# Designing an antibody against a Blastomonas tail assembly chaperone

Our target is the tail assembly chaperone E/41/14-like protein from Blastomonas: MAAQTIHRLKHPVALQFRQSDGSIRDESITELKLRRPAARDLRLVDSYGSQMVGMMIALIAALSGQEIEVIEKLDAEDFGDLSDVVSDFLPDGPKTGATG

We start from this antibody Fv: VH: QVQLVQSGAEVKKPGASVKVSCKASGYTYSYDEISWVRQAPGQGIEWMGWINIDDGKTNYAQKVQGRVTMTTDRSTSTAYMDLRSLRSDDTAVYYCARGLEIIIPGDDMDIKKAVWGQGTTVTVSS VL: DVVMTQSPLSLPVTLGQPASISCRSSQSLLDDDGDTELNWFQQRPGQSPRRLIYKASKRSSGVPDRFSGSGSGTDFTLKISRVEAEDVGFYYCMQDFQPHRTFGGGTKVEIK

Folding the sequences together gives this model.
């Protein structure tokens, strides 16, 4: 089950994780690993209608395994770049062939 | 996102041991923790302990201290709970749970989420 | 250990009416950051538990807004503004102020 595209973020996302012992651990998300979508992932499009940004956030979260709230913190430049990457995974529209 | 699938039901005799597995599928963060709880028939929820997947640090409930060992195997994304010297009052459904508490500095956004396994019934009877 | 005491143990309710569950801790759950480390869990019949409320008053993602938590210090309340049939089950408070977590004894909510 191979991944996947690795996308290095131009603007890393800084996070802190609260541990059960009360300690705080710092982490910077510097890249996202996007798996190839299954048909189930593409059904997210059906859920969003005309809400294109929300749909793309949900799809990136699903394909990267990240929480939606973390994806919402991406710089707009990185979001745009990731949206382009995800678009390459999506099926092309119908092709128009030459009469032959 | 992540899903937790636990091993199947077990029937054990007093004095035996049981090892319940909890396999995570999907993406995991570096500092994930797995908690274990149990629920005896007709009873409330009892916390058993937690394990940090990254460094293996554990904390066990006093009632099971000395009889429980929690471990992880990163190569298979699986956590284990091993309970020894079983007694009839260990009969319960055992659940694993993966919790996240993420704080974004300089922002009021806190994220606290949990995903639970489906439960594993352990029956201890003579 | 922090002792968590819930009341009532059993709460028969009427559909569409409010419900209220109390929880008391044996010590303050207020941490140095000003957060109160009190959680509410719901367990529907035959299902795994799920977190409804954290930090005394914050709803977890996907939890309907008819659920609310309040309180500080040692006295806490979970409210359901309009009970629905799917709200039947057990409710537990839990403190994660200490690394050694403890749960309340539970409150059974059932439709009258």
């Amino acid at each position: 089950m191979a991944a996947q595209t690795i996308h290095r973020l131009k603007h890393p996302v800084a996070l802190q994780f609260r541990q059960s012992d009360g300690s705080i651990r710092d982490e910077s998300i510097t890249e996202l690993k996007l798996r190839r979508p299954a048909a189930r992932d593409l059904r997210l499009v059906d859920s969003y209608g005309s809400q294109m940004v929300g749909m793309m956030i949900a799809l990136i979260a699903a394909l990267s395994g990240q929480e939606i709230e973390v994806i919402e913190k991406l710089d707009a430049e990185d979001f745009g770049d990731l949206s382009d990457v995800v678009s390459d995974f999506l099926p092309d529209g119908p092709k128009t062939g030459a009469t032959g | 996102q992540v899903q937790l699938v636990q091993s199947g039901a077990e029937v054990k005799k007093p004095g035996a041991s049981v090892k319940v597995s909890c396999k995570a599928s999907g993406y995991t963060y570096s500092y994930d923790e797995i908690s274990w709880v149990r629920q005896a028939p007709g009873q409330g929820i009892e916390w058993m302990g937690w394990i940090n997947i990254d460094d293996g640090k554990t904390n066990y409930a006093q009632k099971v201290q000395g009889r429980v060992t929690m471990t992880t195997d990163r190569s298979t994304s699986t956590a284990y709970m091993d309970l020894r010297s079983l007694r009839s009052d260990d009969t319960a459904v055992y659940y694993c749970a993966r919790g996240l508490e993420i704080i974004i500095p300089g922002d009021d956004m806190d994220i606290k989420k949990a995903v639970w396994g489906q439960g594993t019934t352990v029956t201890v009877s003579s | 250990d922090v002792v968590m005491t819930q009341s009532p143990l059993s709460l028969p309710v009427t559909l569409g009416q409010p419900a209220s569950i109390s929880c008391r801790s044996s010590q303050s759950l207020l941490d140095d950051d000003g957060d109160t480390e009190l959680n509410w869990f719901q367990q529907r019949p035959g299902q795994s538990p799920r977190r409804l409320i954290y930090k005394a008053s914050k709803r977890s993602s996907g939890v309907p807004d008819r659920f609310s938590g309040s309180g500080s210090g040692t006295d806490f309340t979970l409210k359901i503004s309009r009970v629905e049939a799917e709200d039947v089950g057990f409710y537990y408070c839990m403190q994660d102020f200490q690394p050694h977590r403890t749960f309340g004894g539970g409150t059974k909510v059932e439709i009258k």

Every structure here is computed, and every effect on binding is a judgment drawn from a predicted interface, not a measurement.

## The heavy-chain loops

We begin in CDR-H2 with H:D54→S. (H: and L: mark the antibody's heavy and light chains, target residues have no prefix, and numbering is sequential along each chain.) The aspartate forms a salt bridge with R25. The predicted effect is neutral, so the starting antibody remains the incumbent, our best design so far. Serine only grazes Q19 and R25, but neighboring H:D55 also pairs with R25, which may make this bridge dispensable.

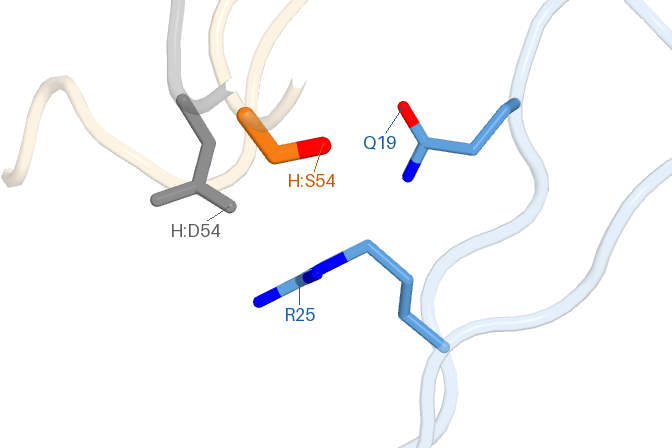
H:D54→S beside Q19 and R25, with the old side chain in gray, the new one in orange and target residues in blue. In every panel, a dashed line is a polar contact in that particular model; the text goes by what most predictions agree on, which may be fewer bonds.

Next we combine H:Y27→D in CDR-H1 with L:D33→I in CDR-L1. The tyrosine brushes G65, and the aspartate pairs with R18. This design is computed to be unfavorable. H:D27 finds no lasting partner, L:I33 hardly reaches R18, and hydrogen bonds to S20 disappear elsewhere. Losing the salt bridge is a plausible cost, though either mutation could be responsible.

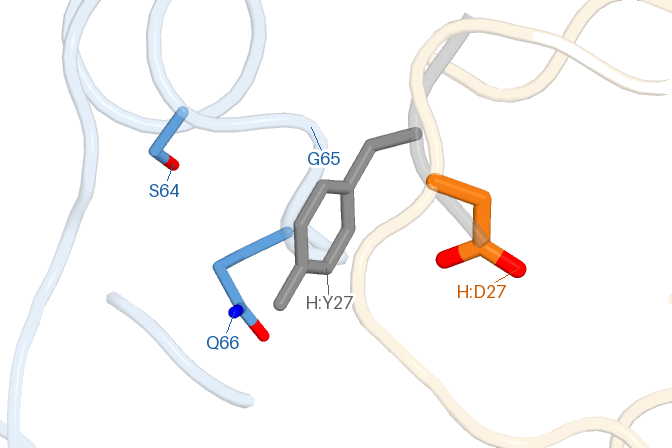
H:Y27→D near S64, G65 and Q66.

Now take H:S30→K with H:I104→F. The serine has no steady contact, while the isoleucine, in CDR-H3, rests against L15 and K73. The predicted effect is strongly positive, and both mutations enter the incumbent. H:F104 keeps those partners and adds E69 and V70, whereas H:K30 makes no steady contact here. The ring probably fills more of the space between the target's strand and helix, although this pair alone cannot assign the credit.

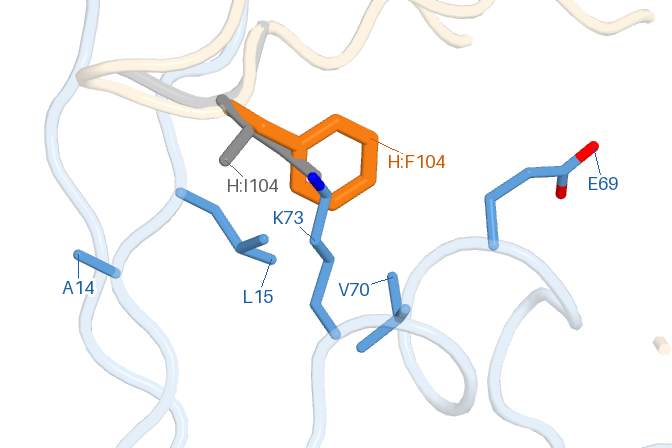
H:I104→F among A14, L15, E69, V70 and K73.

What about H:F104→L alone, replacing the ring that touches L15, E69, V70 and K73? It is computed to be unfavorable, so phenylalanine stays. Leucine holds on to E69 only. Being hydrophobic is apparently not enough: a broad aromatic face seems to span this surface better than either branched side chain.

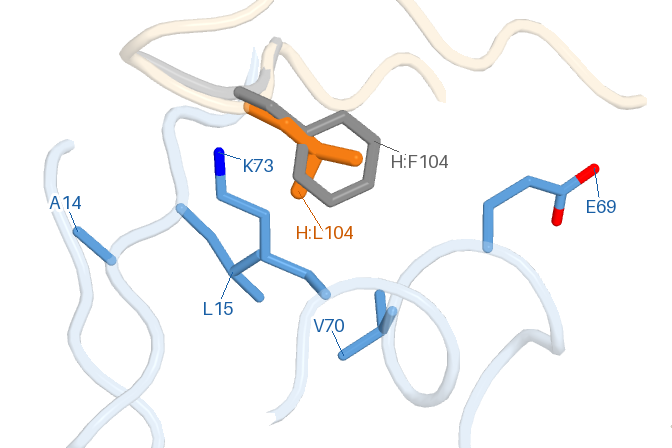
H:F104→L with A14, L15, E69, V70 and K73 around it.

Our next design pairs H:Y29→R with H:E101→S. The CDR-H1 tyrosine lies against F17, Q66 and E67, hydrogen bonding to Q66 and the E67 backbone. The CDR-H3 glutamate holds R18 through packing, a salt bridge and a backbone hydrogen bond. Here the predicted effect is negative. H:R29 still bonds to Q66 and reaches the G65 backbone, but leaves F17, while H:S101 gives up only the salt bridge. Either loss could matter.

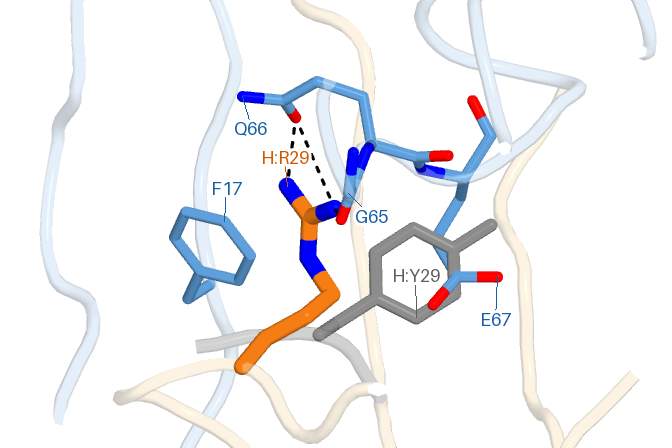
H:Y29→R near F17, G65, Q66 and E67, with the old binder laid onto the new pose.

Consider H:E101→N together with L:P99→A. The glutamate again starts out paired with R18, and the CDR-L3 proline skims S20 and D21. The predicted effect is neutral, and the incumbent stands. Alanine skims the same residues, and asparagine keeps the backbone bond and packing. H:D110 now supplies a salt bridge to R18, perhaps compensating for the one removed.

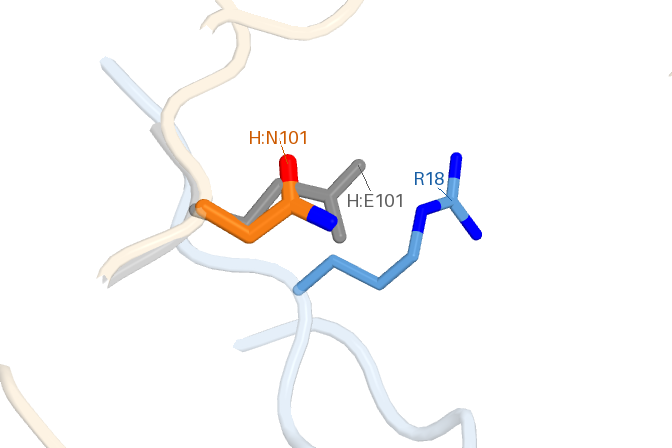
H:E101→N beside R18.

## Around the S20 loop and its flanking strands

In CDR-H2, H:N52→Q lengthens a side chain that hydrogen bonds to Q19. This mutation is computed to be favorable, and we carry it forward. Glutamine bonds to the backbone of S20 and D21, so its extra methylene likely brings the amide within reach of that loop.

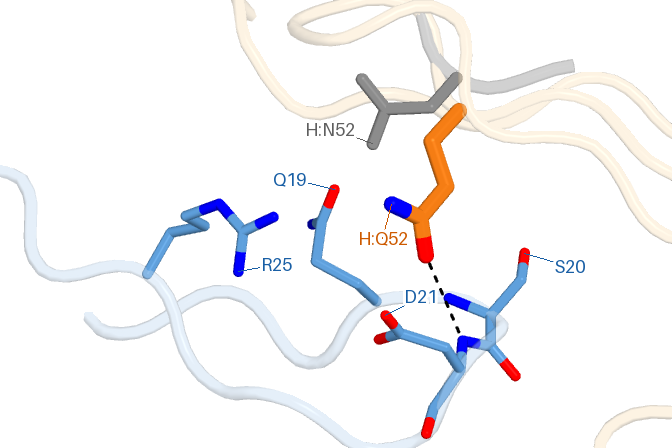
H:N52→Q facing Q19, S20, D21 and R25.

Then come H:Y29→L and H:P105→S. The tyrosine bridges F17, Q66 and E67, and the CDR-H3 proline sits along A14, L15 and Q16. For this pair, the predicted effect is negative. Leucine makes only glancing contact with E67, as does serine with A14. Two packed patches loosen together, and both may contribute.

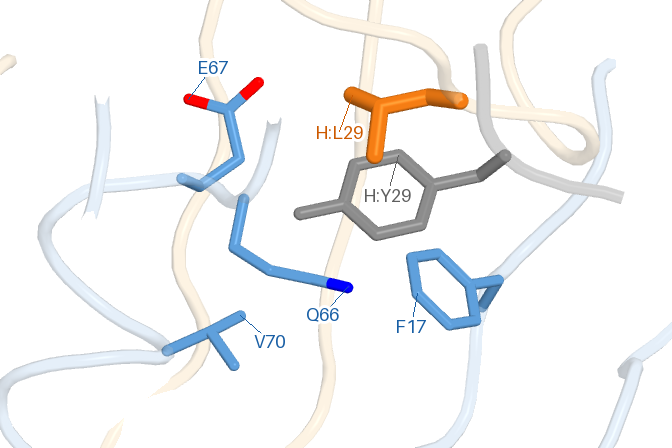
H:Y29→L near F17, Q66, E67 and V70.

Now we try H:Y31→G with L:R101→H. This CDR-H1 tyrosine contacts F17, R25 and E27, and its backbone bonds to Q19. The CDR-L3 arginine leans on S20 and bonds to its backbone. The design is computed to be favorable and becomes the incumbent. Histidine hydrogen bonds to S20, and glycine scarcely meets the target. Meanwhile H:Y27 leaves G65 to settle against E27 and I29, with a hydrogen bond to E27. Glycine may give the loop room to rearrange, but we cannot separate its share from the histidine's.

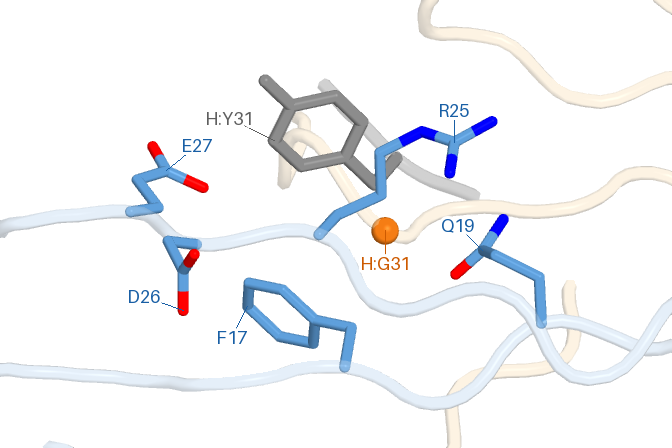
H:Y31→G beside F17, Q19, R25, D26 and E27.

Two acidic residues change in the next design, H:E33→T and H:D55→W. The glutamate hydrogen bonds to both the side chain and backbone of S20, and the aspartate pairs with R25. The predicted effect is strongly negative. Threonine barely reaches Q19 and S20, while tryptophan lies against R25 without balancing its charge. H:Q52 also loses its bonds to D21 and R25. This polar patch seems to need well-placed acceptors and negative charge more than bulk.

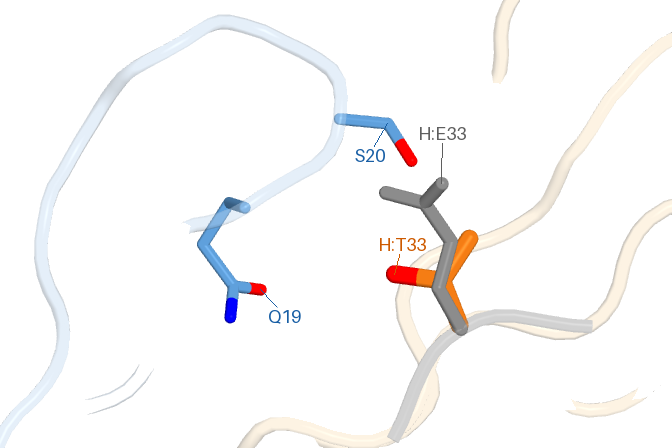
H:E33→T next to Q19 and S20.

Suppose we make H:T28→R and the reversal H:Q52→N. The threonine grazes E27, and the glutamine now rests on Q19 and bonds to D21 and R25. The design is computed to be about level with the incumbent, which stays. Arginine also just grazes E27, and asparagine returns to bonding with Q19. Small contact gains nearby may offset the lost bonds, so glutamine's advantage may depend on its surroundings.

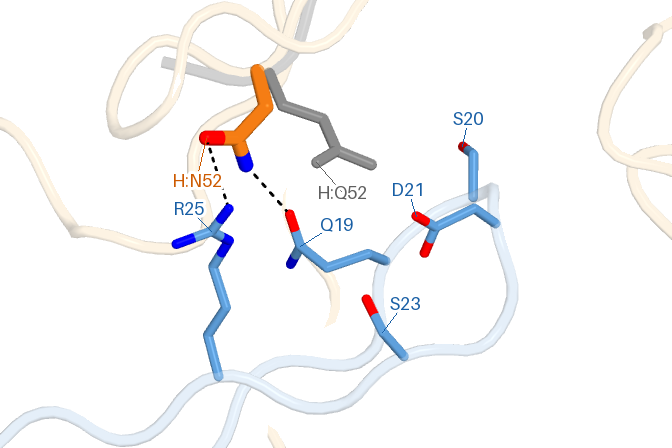
H:Q52→N among Q19, S20, D21, S23 and R25.

## CDR-H1 and the helix beside it

We turn to H:Y29→V with H:D107→Q. In the current incumbent, the tyrosine nestles among L15, F17, I29, Q66, E67 and V70, and the CDR-H3 aspartate pairs with K73. This design is computed to be strongly unfavorable. Valine retains only F17, glutamine has no steady partner, and H:Y27 lets go of E27 and I29. The size of the setback may reflect losing packing and a salt bridge together.

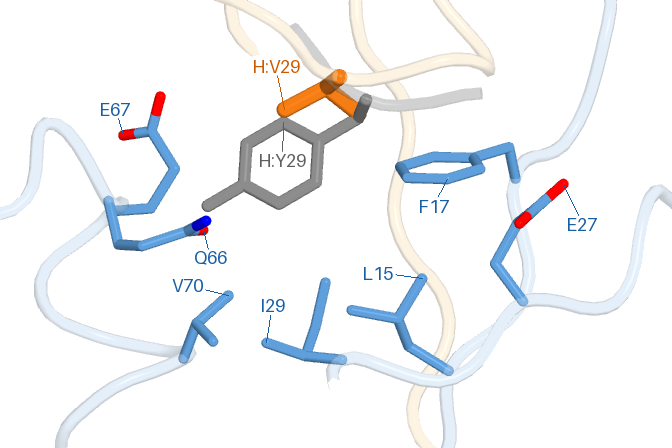
H:Y29→V with L15, F17, E27, I29, Q66, E67 and V70.

H:G31→R puts a long side chain where glycine lightly meets F17, Q19 and R25. Its predicted effect is negative. Arginine gains packing on F17 and R25 and a salt bridge to E27, but it brings positive charge close to R25, and H:Y27 loses E27 and I29. The new contacts apparently do not repay those costs.

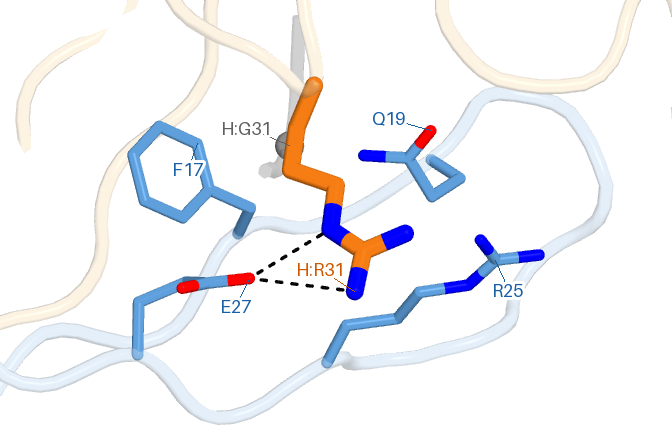
H:G31→R beside F17, Q19, R25 and E27.

With H:Y29→Q we change only the tyrosine, with its broad packing and its bonds to Q66 and E67. The mutation is computed to be unfavorable. Glutamine merely brushes F17, G65, Q66 and E67, and H:Y27 shifts toward S64 and G65. This isolates the position and, in keeping with the arginine, leucine and valine designs, suggests that the site wants both a ring and a polar tip.

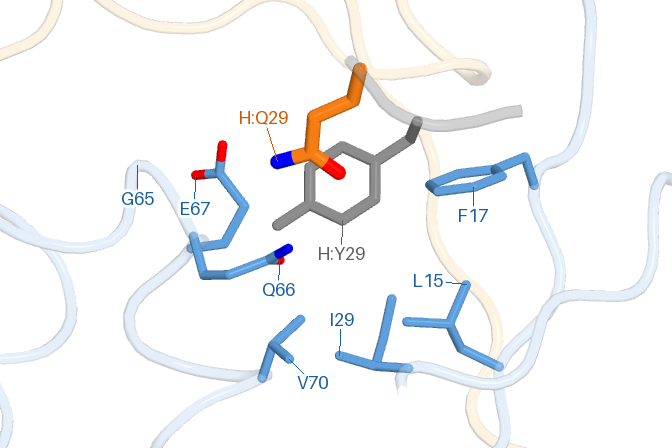
H:Y29→Q among L15, F17, I29, G65, Q66, E67 and V70.

What if we restore two starting residues, with H:G31→Y and H:Q52→N? The glycine has only light contacts, while the glutamine engages Q19, D21 and R25. The predicted effect is negative. Tyrosine regains F17 and R25, asparagine bonds to Q19, and H:Y27 again withdraws from E27 and I29. Since H:Q52→N is tolerated alongside H:T28→R, bulk at H:31 is the likelier cause.

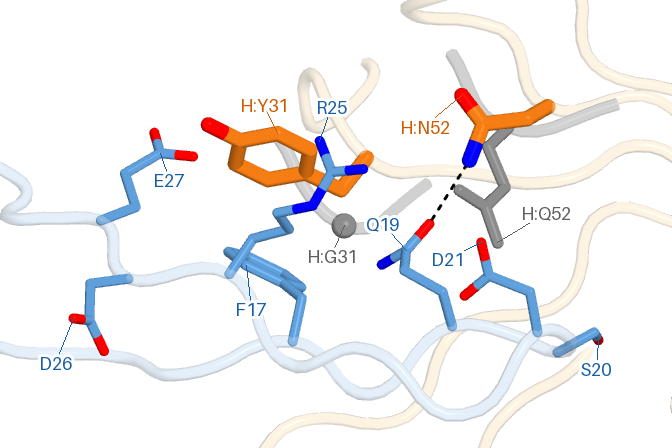
H:G31→Y and H:Q52→N with F17, Q19, S20, D21, R25, D26 and E27.

Now we combine H:T28→M and H:I111→M. The threonine skims E27, and the CDR-H3 isoleucine rests on E69. The predicted effect is neutral, so neither is kept. H:M28 has no steady contact and H:M111 still rests on E69, which suggests that both positions have some tolerance.

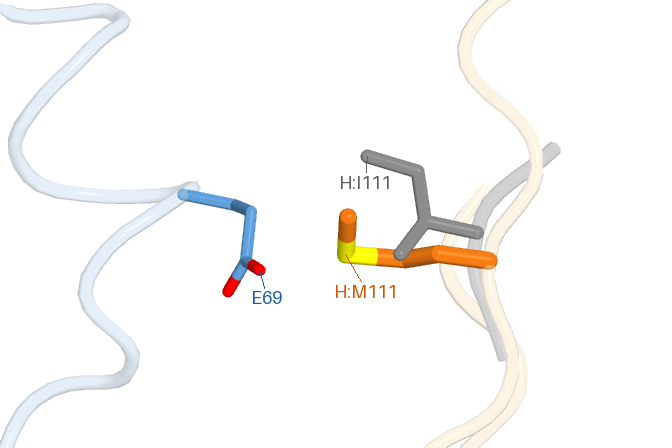
H:I111→M beside E69.

## The whole interface

Our best design carries H:S30→K, H:Y31→G, H:N52→Q, H:I104→F and L:R101→H. It is predicted to bind far better than the start, with a confidently modelled interface.

Here is its sequence: VH: QVQLVQSGAEVKKPGASVKVSCKASGYTYKGDEISWVRQAPGQGIEWMGWIQIDDGKTNYAQKVQGRVTMTTDRSTSTAYMDLRSLRSDDTAVYYCARGLEIIFPGDDMDIKKAVWGQGTTVTVSS VL: DVVMTQSPLSLPVTLGQPASISCRSSQSLLDDDGDTELNWFQQRPGQSPRRLIYKASKRSSGVPDRFSGSGSGTDFTLKISRVEAEDVGFYYCMQDFQPHHTFGGGTKVEIK

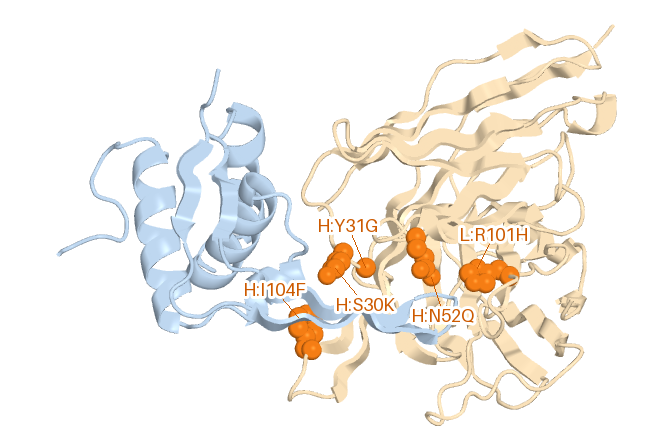
The whole final complex, with the target in pale blue, the binder in pale orange and side chains that differ from the start as orange spheres.

So what does this target want? The predictions favor two aromatic anchors: phenylalanine at H:104, spanning L15 and the helix at E69, V70 and K73, and tyrosine at H:29, joining F17 to Q66 and E67. They favor glycine at H:31, probably because it lets H:Y27 reach E27 and I29. Throughout CDR-H3's modelled grip on the strand, backbone bonds to Q16 and R18 work alongside packing from H:I102, H:I103 and H:P105.

Around the S20 loop, the favored design offers polar side chains with enough reach, glutamate at H:33 and, less decisively, glutamine at H:52. It also matches charges, with H:D55 at R25, L:D33 at R18 and H:D107 at K73, although the evidence for those bridges and for H:E33 comes from paired mutations.

The predictions argue against replacing either aromatic anchor with a nonaromatic residue, stripping away those acidic partners, or crowding H:31, even with a side chain that makes new contacts of its own.